Target, prefoldin subunit beta: MQNIPPQVQAMLGQLDTYQQQLQLVIQQKQKVQADLNEAKKALEEIETLPDDAQIYKTVGTLIVKTTKEKAVQELKEKIETLEVRLNALNRQEQKINEKVKELTQKIQAALRPPTAG

Starting antibody Fv, numbered sequentially along each chain: VH: EVQLVQSGAEVKKPGESLKISCKGSGYTFTKYRIGWVRQMPGKGLEWMGIINPDDSSTRYSPSFQGQVTISADKSITTAYLQWSSLKASDTAMYYCARVDISISGYGIDLWGQGTLVTVSS VL: DIVMTQTPLSSPVTLGQPASISCRSSQSLNDYLGLRFLSWLQQRPGQPPRLLIYEADDLESGVPDRFSGSGAGTDFTLKISRVEAEDVGVYYCMQDLEPPLTFGGGTKVEIK

Predicted starting complex, target first:
């Protein structure tokens, strides 16, 4: 039975944790991207309507009347919020990938056989 | 050099209008947002609002909604803060700030030098 | 609006000694993966604010490594390991999670 040094075992555990975090980031990016696409499509559709179009929105269990102007502003703010969220997720993904790369290199170095040199 | 350069100090009377400017240089102006921050004498920092210079969309802090107008002219890489009728309580230092939403959140990575506005009779 | 509370209001410090500034938010500044939307600003006397730290603990380029940030959720700390004369000024925490952006009330660091 081949022994893995305790420090390498710890680094392998850390690597697994980072890879699980990376999967969560990727899943959330897909959700945020879908929400962003939906909001952008809604904005595109509402912008084709007359300025006096009757527009309704859902607030909890209520349906309330709004204006095109207010709805466009709210959609633009939602789109910005989602873009900021997506950018934060991209940055988190980048940070995790850098940690995975560093840790992989440390594991490889720790497992390298000594040279007879 | 990447910088935000604001217009000079102003001394005004109540009821007068004012438009101060913030010129960005050394970077692609439309890739960043411009925010405005008030600092009353001896006080802390207050967020006023933000503009996307590419499409001129604005978002104001509730305390400043209807009190000021934020605008931009991307052809001369300049943002503006404007009052239609100044009050003595508008006496403050006003900073413009570059906001980078492409990284994380609404981070401010660059500040203008400030424009002192003094409103007194 | 997210309320930001800073302590202390004033931090007189002997040259070369550490300083520590606390910032508390009314709601979590983390995202669901722990990315933190908290910045620290320095305002030297007569100067505009300057970014020191973003994402709670990342130093902005050109900021000396005697500055460090820590914390998560609603509690954050700025530390200066050895205060120098050039560190005199007012320090602000700022949340950049959502508009309106909000600032702590400031902490004046001064040499005693």
């Amino acid at each position: 039975m081949q022994n893995i040094p305790p420090q390498v075992q710890a680094m392998l555990g850390q690597l697994d944790t980072y890879q699980q975090q990376l999967q969560l980031v990727i899943q959330q990016k897909q959700k945020v991207q879908a929400d962003l696409n939906e909001a952008k499509k809604a904005l595109e559709e509402i912008e084709t309507l007359p300025d006096d179009a009757q527009i309704y929105k859902t607030v909890g269990t209520l349906i309330v009347k709004t204006t095109k102007e207010k709805a466009v502003q709210e959609l633009k703010e939602k789109i910005e919020t989602l873009e900021v969220r997506l950018n934060a997720l991209n940055r988190q993904e980048q940070k995790i990938n850098e940690k995975v790369k560093e840790l992989t290199q440390k594991i490889q170095a720790a497992l390298r056989p000594p040279t007879a040199g | 050099e990447v910088q935000l350069v604001q217009s000079g100090a102003e001394v005004k009377k109540p009821g007068e209008s004012l438009k101060i400017s913030c010129k960005g240089s050394g970077y692609t102006f439309t890739k960043y947002r411009i925010g405005w921050v008030r600092q009353m004498p001896g006080k802390g920092l207050e967020w006023m609002g933000i503009i996307n210079p590419d499409d001129s969309s604005t978002r104001y802090s509730p305390s400043f909604q209807g009190q000021v107008t934020i605008s931009a002219d991307k052809s001369i890489t300049t943002a503006y803060l404007q009052w239609s009728s100044l009050k003595a309580s508008d006496t403050a230092m006003y900073y413009c700030a570059r906001v980078d939403i492409s990284i994380s959140g609404y981070g401010i990575d660059l500040w203008g030098q400030g424009t002192l506005v003094t409103v007194s009779s | 609006d997210i309320v930001m509370t800073q302590t202390p209001l004033s931090s007189p410090v002997t040259l070369g000694q550490p300083a520590s500034i606390s910032c508390r938010s009314s709601q979590s500044l983390n995202d669901y993966l722990g990315l933190r939307f908290l910045s620290w600003l320095q305002q030297r006397p007569g100067q505009p604010p300057r970014l020191l730290i973003y994402e709670a603990d990342d130093l902005e380029s050109g900021v000396p490594d005697r500055f460090s940030g820590s914390g998560a959720g609603t509690d954050f700390t700025l530390k200066i390991s050895r205060v120098e004369a050039e560190d005199v000024g007012v320090y602000y925490c700022m949340q950049d999670l959502e508009p309106p952006l909000t600032f702590g009330g400031g902490t004046k660091v001064e040499i005693k």

All structures and binding outcomes described here were computed, not measured.

The first round swapped heavy serine 104 to glycine and light glycine 34 to phenylalanine. It ranked far higher and became the best design so far. Light Phe34 reached target Gln21 and Ile96, where glycine had held no steady contact. Heavy Gly104, like the serine, only grazed the target helix around Ala88, where having no side chain may have eased the fit. The pairing left each swap's share uncertain.

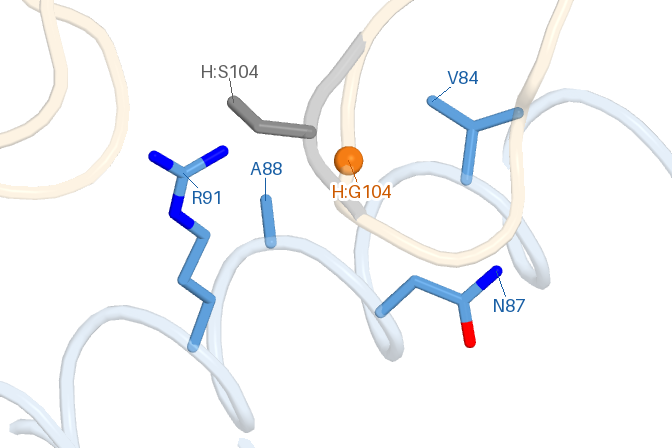
Heavy serine 104 to glycine near target Val84, Asn87, Ala88 and Arg91, with the old side chain gray, the new orange and the target's residues blue. In every panel, a dashed line is a polar contact in that particular model; the discussion ignores those that don't recur across predictions.

Round two, light aspartate 31 to histidine, left the ranking about level and was not kept. Neither side chain engaged the target steadily, which probably explained the indifference.

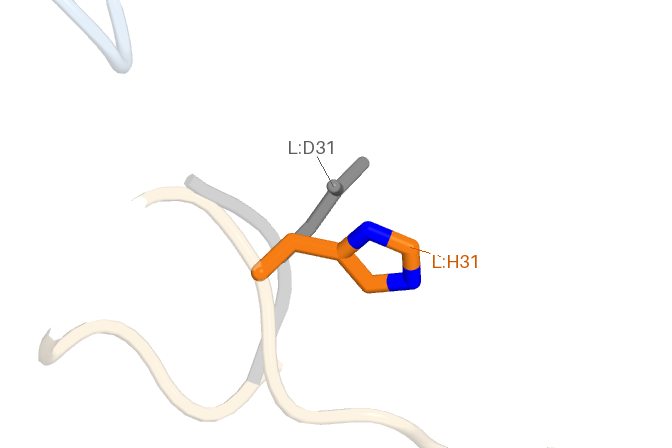
Light aspartate 31 to histidine, with no target residue close enough to draw.

Round three combined heavy isoleucine 103 to glutamate with light phenylalanine 34 to glycine, and was predicted, with some doubt, to bind more weakly. Heavy Glu103 lay against target Arg91 and made a backbone hydrogen bond to it, but light Gly34 gave up target Gln21 and Ile96. That loss may have outweighed the gain, and both swaps were dropped.

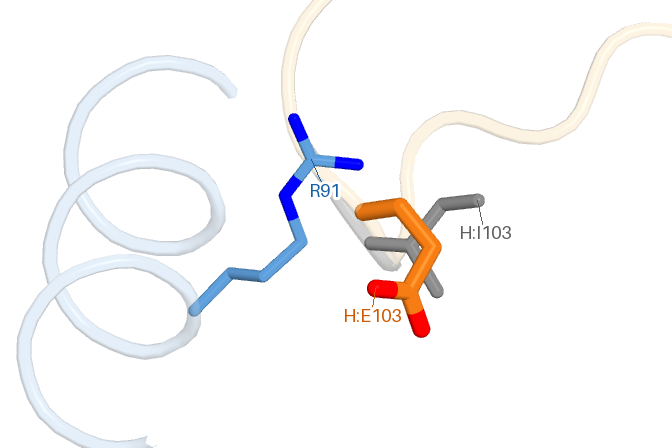
Heavy isoleucine 103 to glutamate beside target Arg91.

With heavy serine 57 to leucine and heavy threonine 58 to isoleucine, round four ranked slightly higher, and both were carried forward. The serine had only brushed target Lys76, whereas leucine rested across Lys76, Glu77 and Glu80, plausibly using the hydrocarbon stems of these charged residues. Heavy position 58 kept its backbone hydrogen bond to target Gln73.

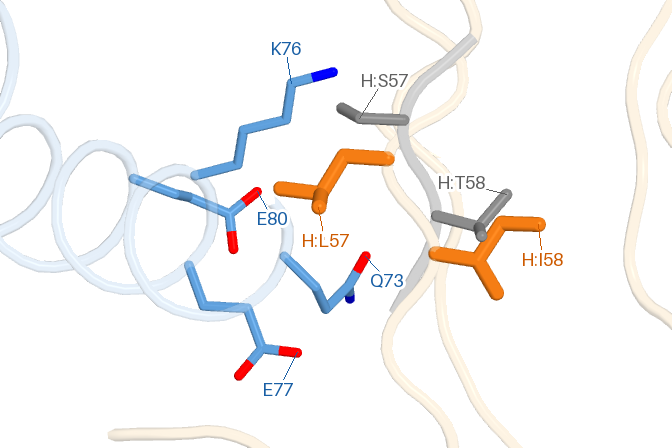
Heavy serine 57 to leucine and threonine 58 to isoleucine, with target Gln73, Lys76, Glu77 and Glu80.

Round five swapped heavy arginine 33 to serine and light aspartate 31 to tyrosine. It was expected to be a slightly weaker binder and was set aside. Two salt bridges disappeared, from heavy Arg33 to target Glu80 and from light Asp31 to target Arg85. The tyrosine covered target Arg85, Ala88 and Leu89, which perhaps compensated in part.

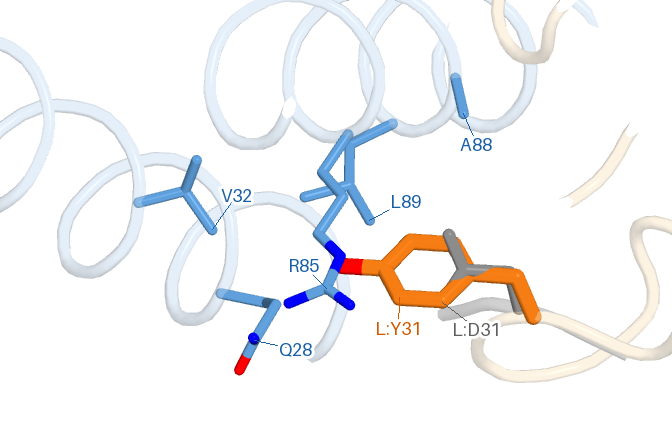
Light aspartate 31 to tyrosine near target Arg85, Ala88 and Leu89.

In round six, heavy isoleucine 58 to threonine and light phenylalanine 34 to asparagine made little difference to the ranking, and neither was adopted. The bond from heavy position 58 to target Gln73 survived, as a backbone interaction could. Light position 34 traded target Ile96 for Gln92, while new contacts from neighboring light Leu33 may have made up for the missing ring.

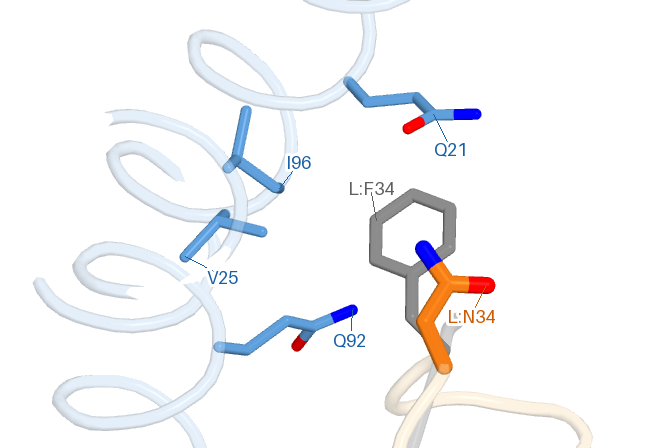
Light phenylalanine 34 to asparagine among target Gln21, Val25, Gln92 and Ile96.

Round seven tried heavy isoleucine 103 to tyrosine with heavy tyrosine 106 to phenylalanine. Predicted binding was about the same, so the best design so far stood. Heavy Tyr103 met target Arg91 as isoleucine had. Heavy Phe106 stayed against target Glu80 and Val84 but lacked the hydroxyl that had bonded to Glu80, suggesting that this bond was dispensable.

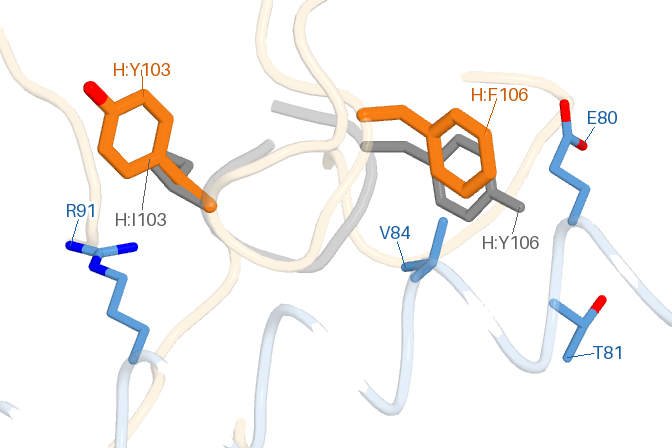
Heavy isoleucine 103 to tyrosine and tyrosine 106 to phenylalanine, with target Glu80, Thr81, Val84 and Arg91.

Heavy isoleucine 58 to tyrosine, alone in round eight, ranked lower and was discarded. Its backbone still bonded to target Gln73, but packing was lost elsewhere, including that of heavy Leu57 on target Glu77 and heavy Ile103 on target Arg91. The bulky ring may have shifted how the antibody sat.

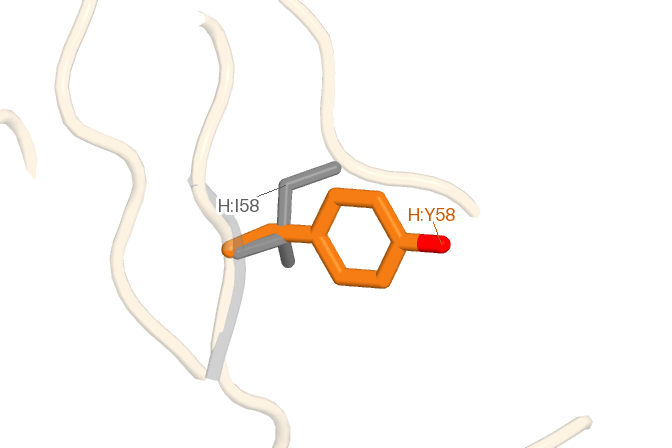
Heavy isoleucine 58 to tyrosine, with no target residue near enough to show.

Round nine paired light aspartate 31 to leucine with light leucine 35 to aspartate, ranked about the same and was not retained. Light Leu31 still touched target Arg85 but could not form the salt bridge. Light Asp35 gained a hydrogen bond to target Gln92 while letting go of Ala88 and Arg91, and light Glu55 lost two salt bridges. The contacts did not explain why these losses cost so little.

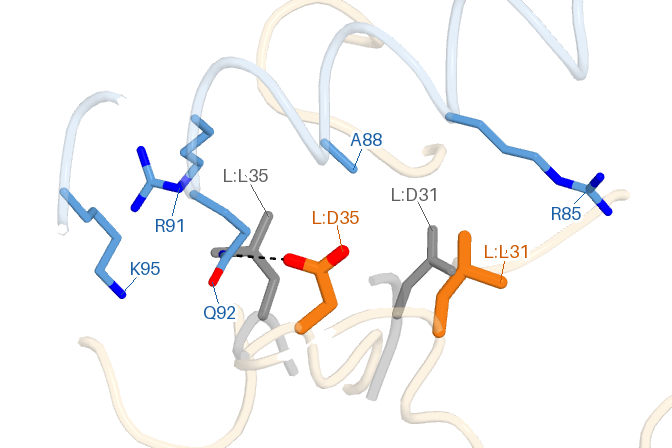
Light leucine 35 to aspartate and aspartate 31 to leucine, with target Arg85, Ala88, Arg91, Gln92 and Lys95.

Round ten took heavy isoleucine 58 to threonine and light phenylalanine 34 to glycine. The ranking hardly moved, and the best design so far stayed. The backbone bond to target Gln73 persisted, and although light Gly34 lost target Ile96, light Leu33 picked up target Leu89 and Gln92. This variant differed from the start only by heavy Gly104 and Leu57, suggesting that those two accounted for much of the earlier gain.

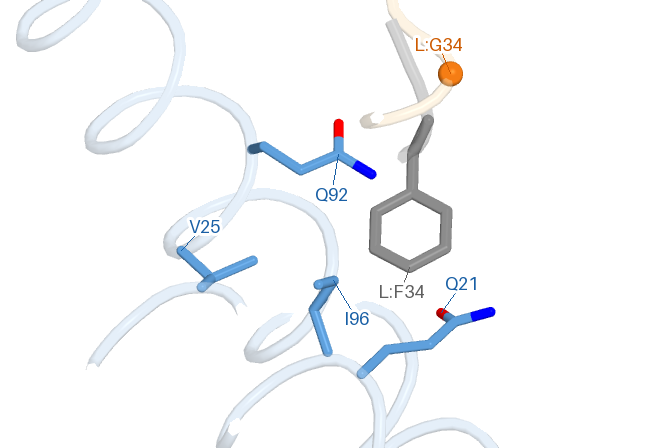
Light phenylalanine 34 to glycine near target Gln21, Val25, Gln92 and Ile96.

Round eleven, heavy aspartate 55 to serine with light aspartate 58 to glutamate, was predicted to bind more tightly and became the best design so far. Heavy Ser55 made a backbone hydrogen bond to target Lys76, where aspartate had made no lasting contact, and light Glu58 preserved the salt bridge to target Lys95. Heavy Arg33 added a bridge to target Glu83, and heavy Asn52 replaced heavy Tyr106 as a hydrogen-bond partner of target Glu80. Removing a negative charge near this acidic stretch may have helped, though neither swap was tested alone.

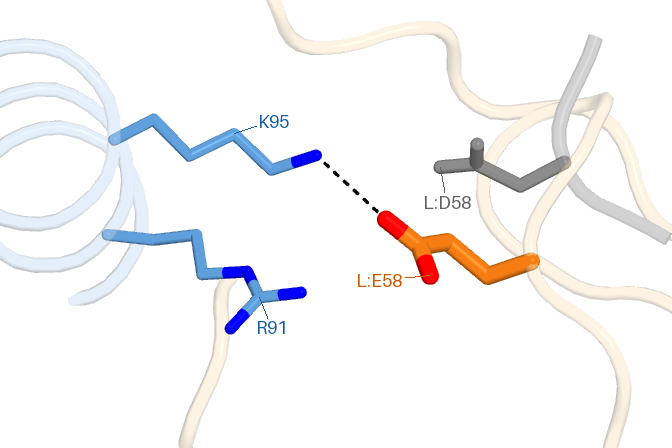
Light aspartate 58 to glutamate beside target Arg91 and Lys95.

Swapping heavy glycine 105 to leucine in round twelve gave a design expected to be a weaker binder, so glycine stayed. Leucine pressed on target Val84, which glycine had only skimmed, but heavy-chain bonds to target Gln73, Lys76 and Glu83 were lost. The added bulk probably displaced the neighboring loops.

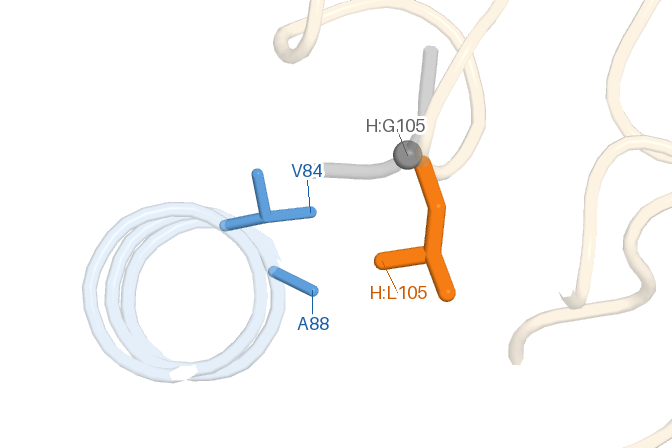
Heavy glycine 105 to leucine next to target Val84 and Ala88.

Round thirteen joined heavy glycine 104 to threonine with light leucine 35 to glutamine. It ranked lower and was dropped. Heavy Thr104 merely brushed target Arg91, leaving glycine's place near Val84, Asn87 and Ala88. Light Gln35 retained target Arg91 and Gln92 but lost Ala88 and Lys95. Crowding by the branched threonine or reduced nonpolar packing could have been responsible.

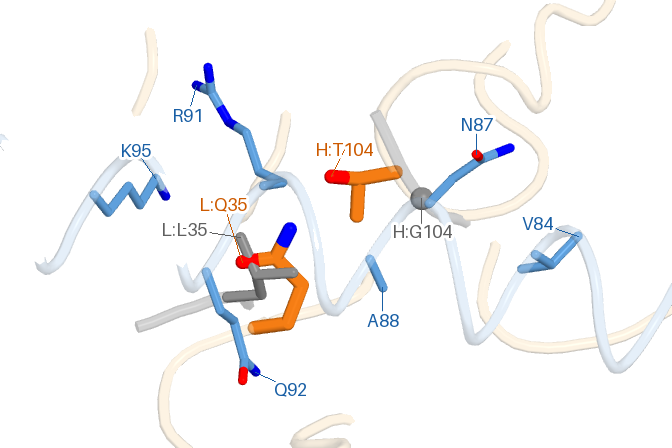
Light leucine 35 to glutamine and heavy glycine 104 to threonine, with target Val84, Asn87, Ala88, Arg91, Gln92 and Lys95.

Round fourteen repeated light aspartate 31 to histidine, which now ranked slightly higher and was kept. The aspartate had bridged to target Arg85, whereas histidine found no steady partner, so the contacts offered no reason for the gain. Alongside round two, this suggested a small effect that depended on the surrounding sequence.

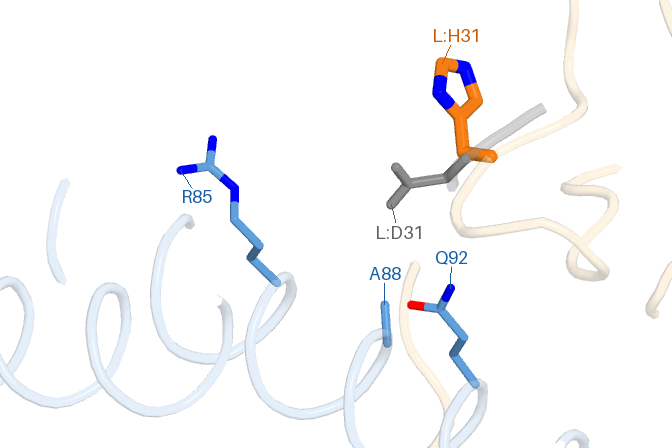
Light aspartate 31 to histidine near target Arg85, Ala88 and Gln92.

In round fifteen, heavy isoleucine 103 to glutamate and heavy glycine 104 to serine led to weaker predicted binding, and neither was kept. Heavy Glu103 formed a salt bridge with target Arg91 in place of isoleucine's packing, and heavy Ser104 settled against target Ala88, while heavy Asn52 lost its bond to target Glu80. The cost of stripping water from glutamate, or of fitting a side chain at heavy position 104, may have exceeded what the new contacts returned.

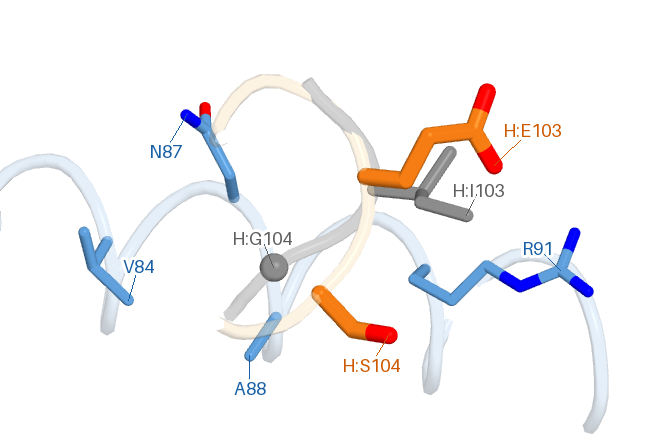
Heavy isoleucine 103 to glutamate and glycine 104 to serine, with target Val84, Asn87, Ala88 and Arg91.

Round sixteen swapped heavy arginine 59 to proline and light tyrosine 32 to histidine, ranked lower and was set aside. Proline lost the arginine's packing on target Glu77 and its salt bridge to Glu80. The tyrosine had spanned target Arg85, Ala88, Leu89 and Gln92, whereas the smaller histidine held only Leu89. Either loss could have explained the decline.

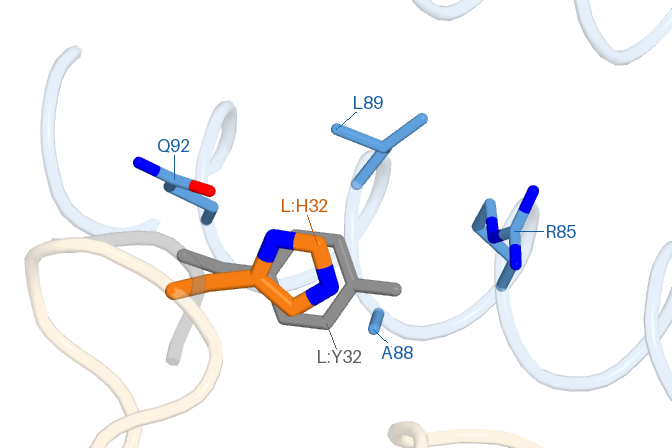
Light tyrosine 32 to histidine against target Arg85, Ala88, Leu89 and Gln92.

The best design overall came from round fourteen and ranked far higher than the start, with a confidently predicted interface. It carried heavy Ser55, Leu57, Ile58 and Gly104, and light His31, Phe34 and Glu58: VH: EVQLVQSGAEVKKPGESLKISCKGSGYTFTKYRIGWVRQMPGKGLEWMGIINPDSSLIRYSPSFQGQVTISADKSITTAYLQWSSLKASDTAMYYCARVDISIGGYGIDLWGQGTLVTVSS VL: DIVMTQTPLSSPVTLGQPASISCRSSQSLNHYLFLRFLSWLQQRPGQPPRLLIYEADELESGVPDRFSGSGAGTDFTLKISRVEAEDVGVYYCMQDLEPPLTFGGGTKVEIK

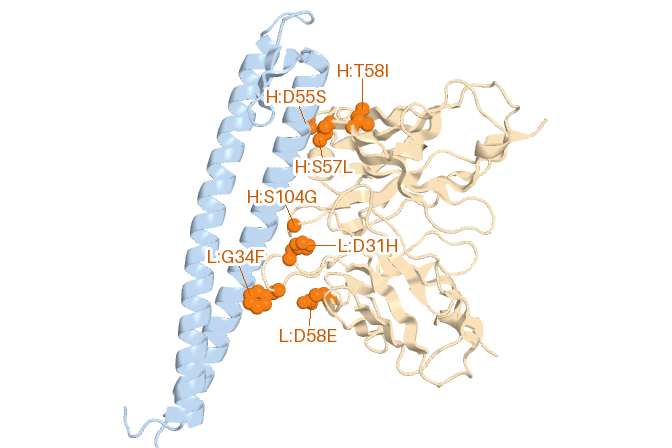
The final complex, with the target pale blue, the binder pale orange and side chains that differ from the start as orange spheres.

Against this helical site, the predictions favored complementary charges on either side of a closely packed middle. Heavy Arg33 and Arg59 faced the acidic patch around target Glu80, with heavy Leu57 lying across it and neutral heavy Ser55 nearby, while light Glu55 and Glu58 faced the basic patch of target Arg91 and Lys95. Between them, the favored side chains were nonpolar or aromatic: heavy Ile101 and Tyr106 on target Val84, heavy Ile103 on target Arg91, and light Tyr32 and Leu35 around target Ala88. Light positions 31 and 34 tolerated varied chemistry. The predictions also favored keeping glycine at heavy positions 104 and 105, and avoiding tyrosine at heavy 58. Glutamate at heavy 103 and the loss of either interface arginine looked unfavorable too, though these, like the swaps at heavy 104, were only tested in pairs.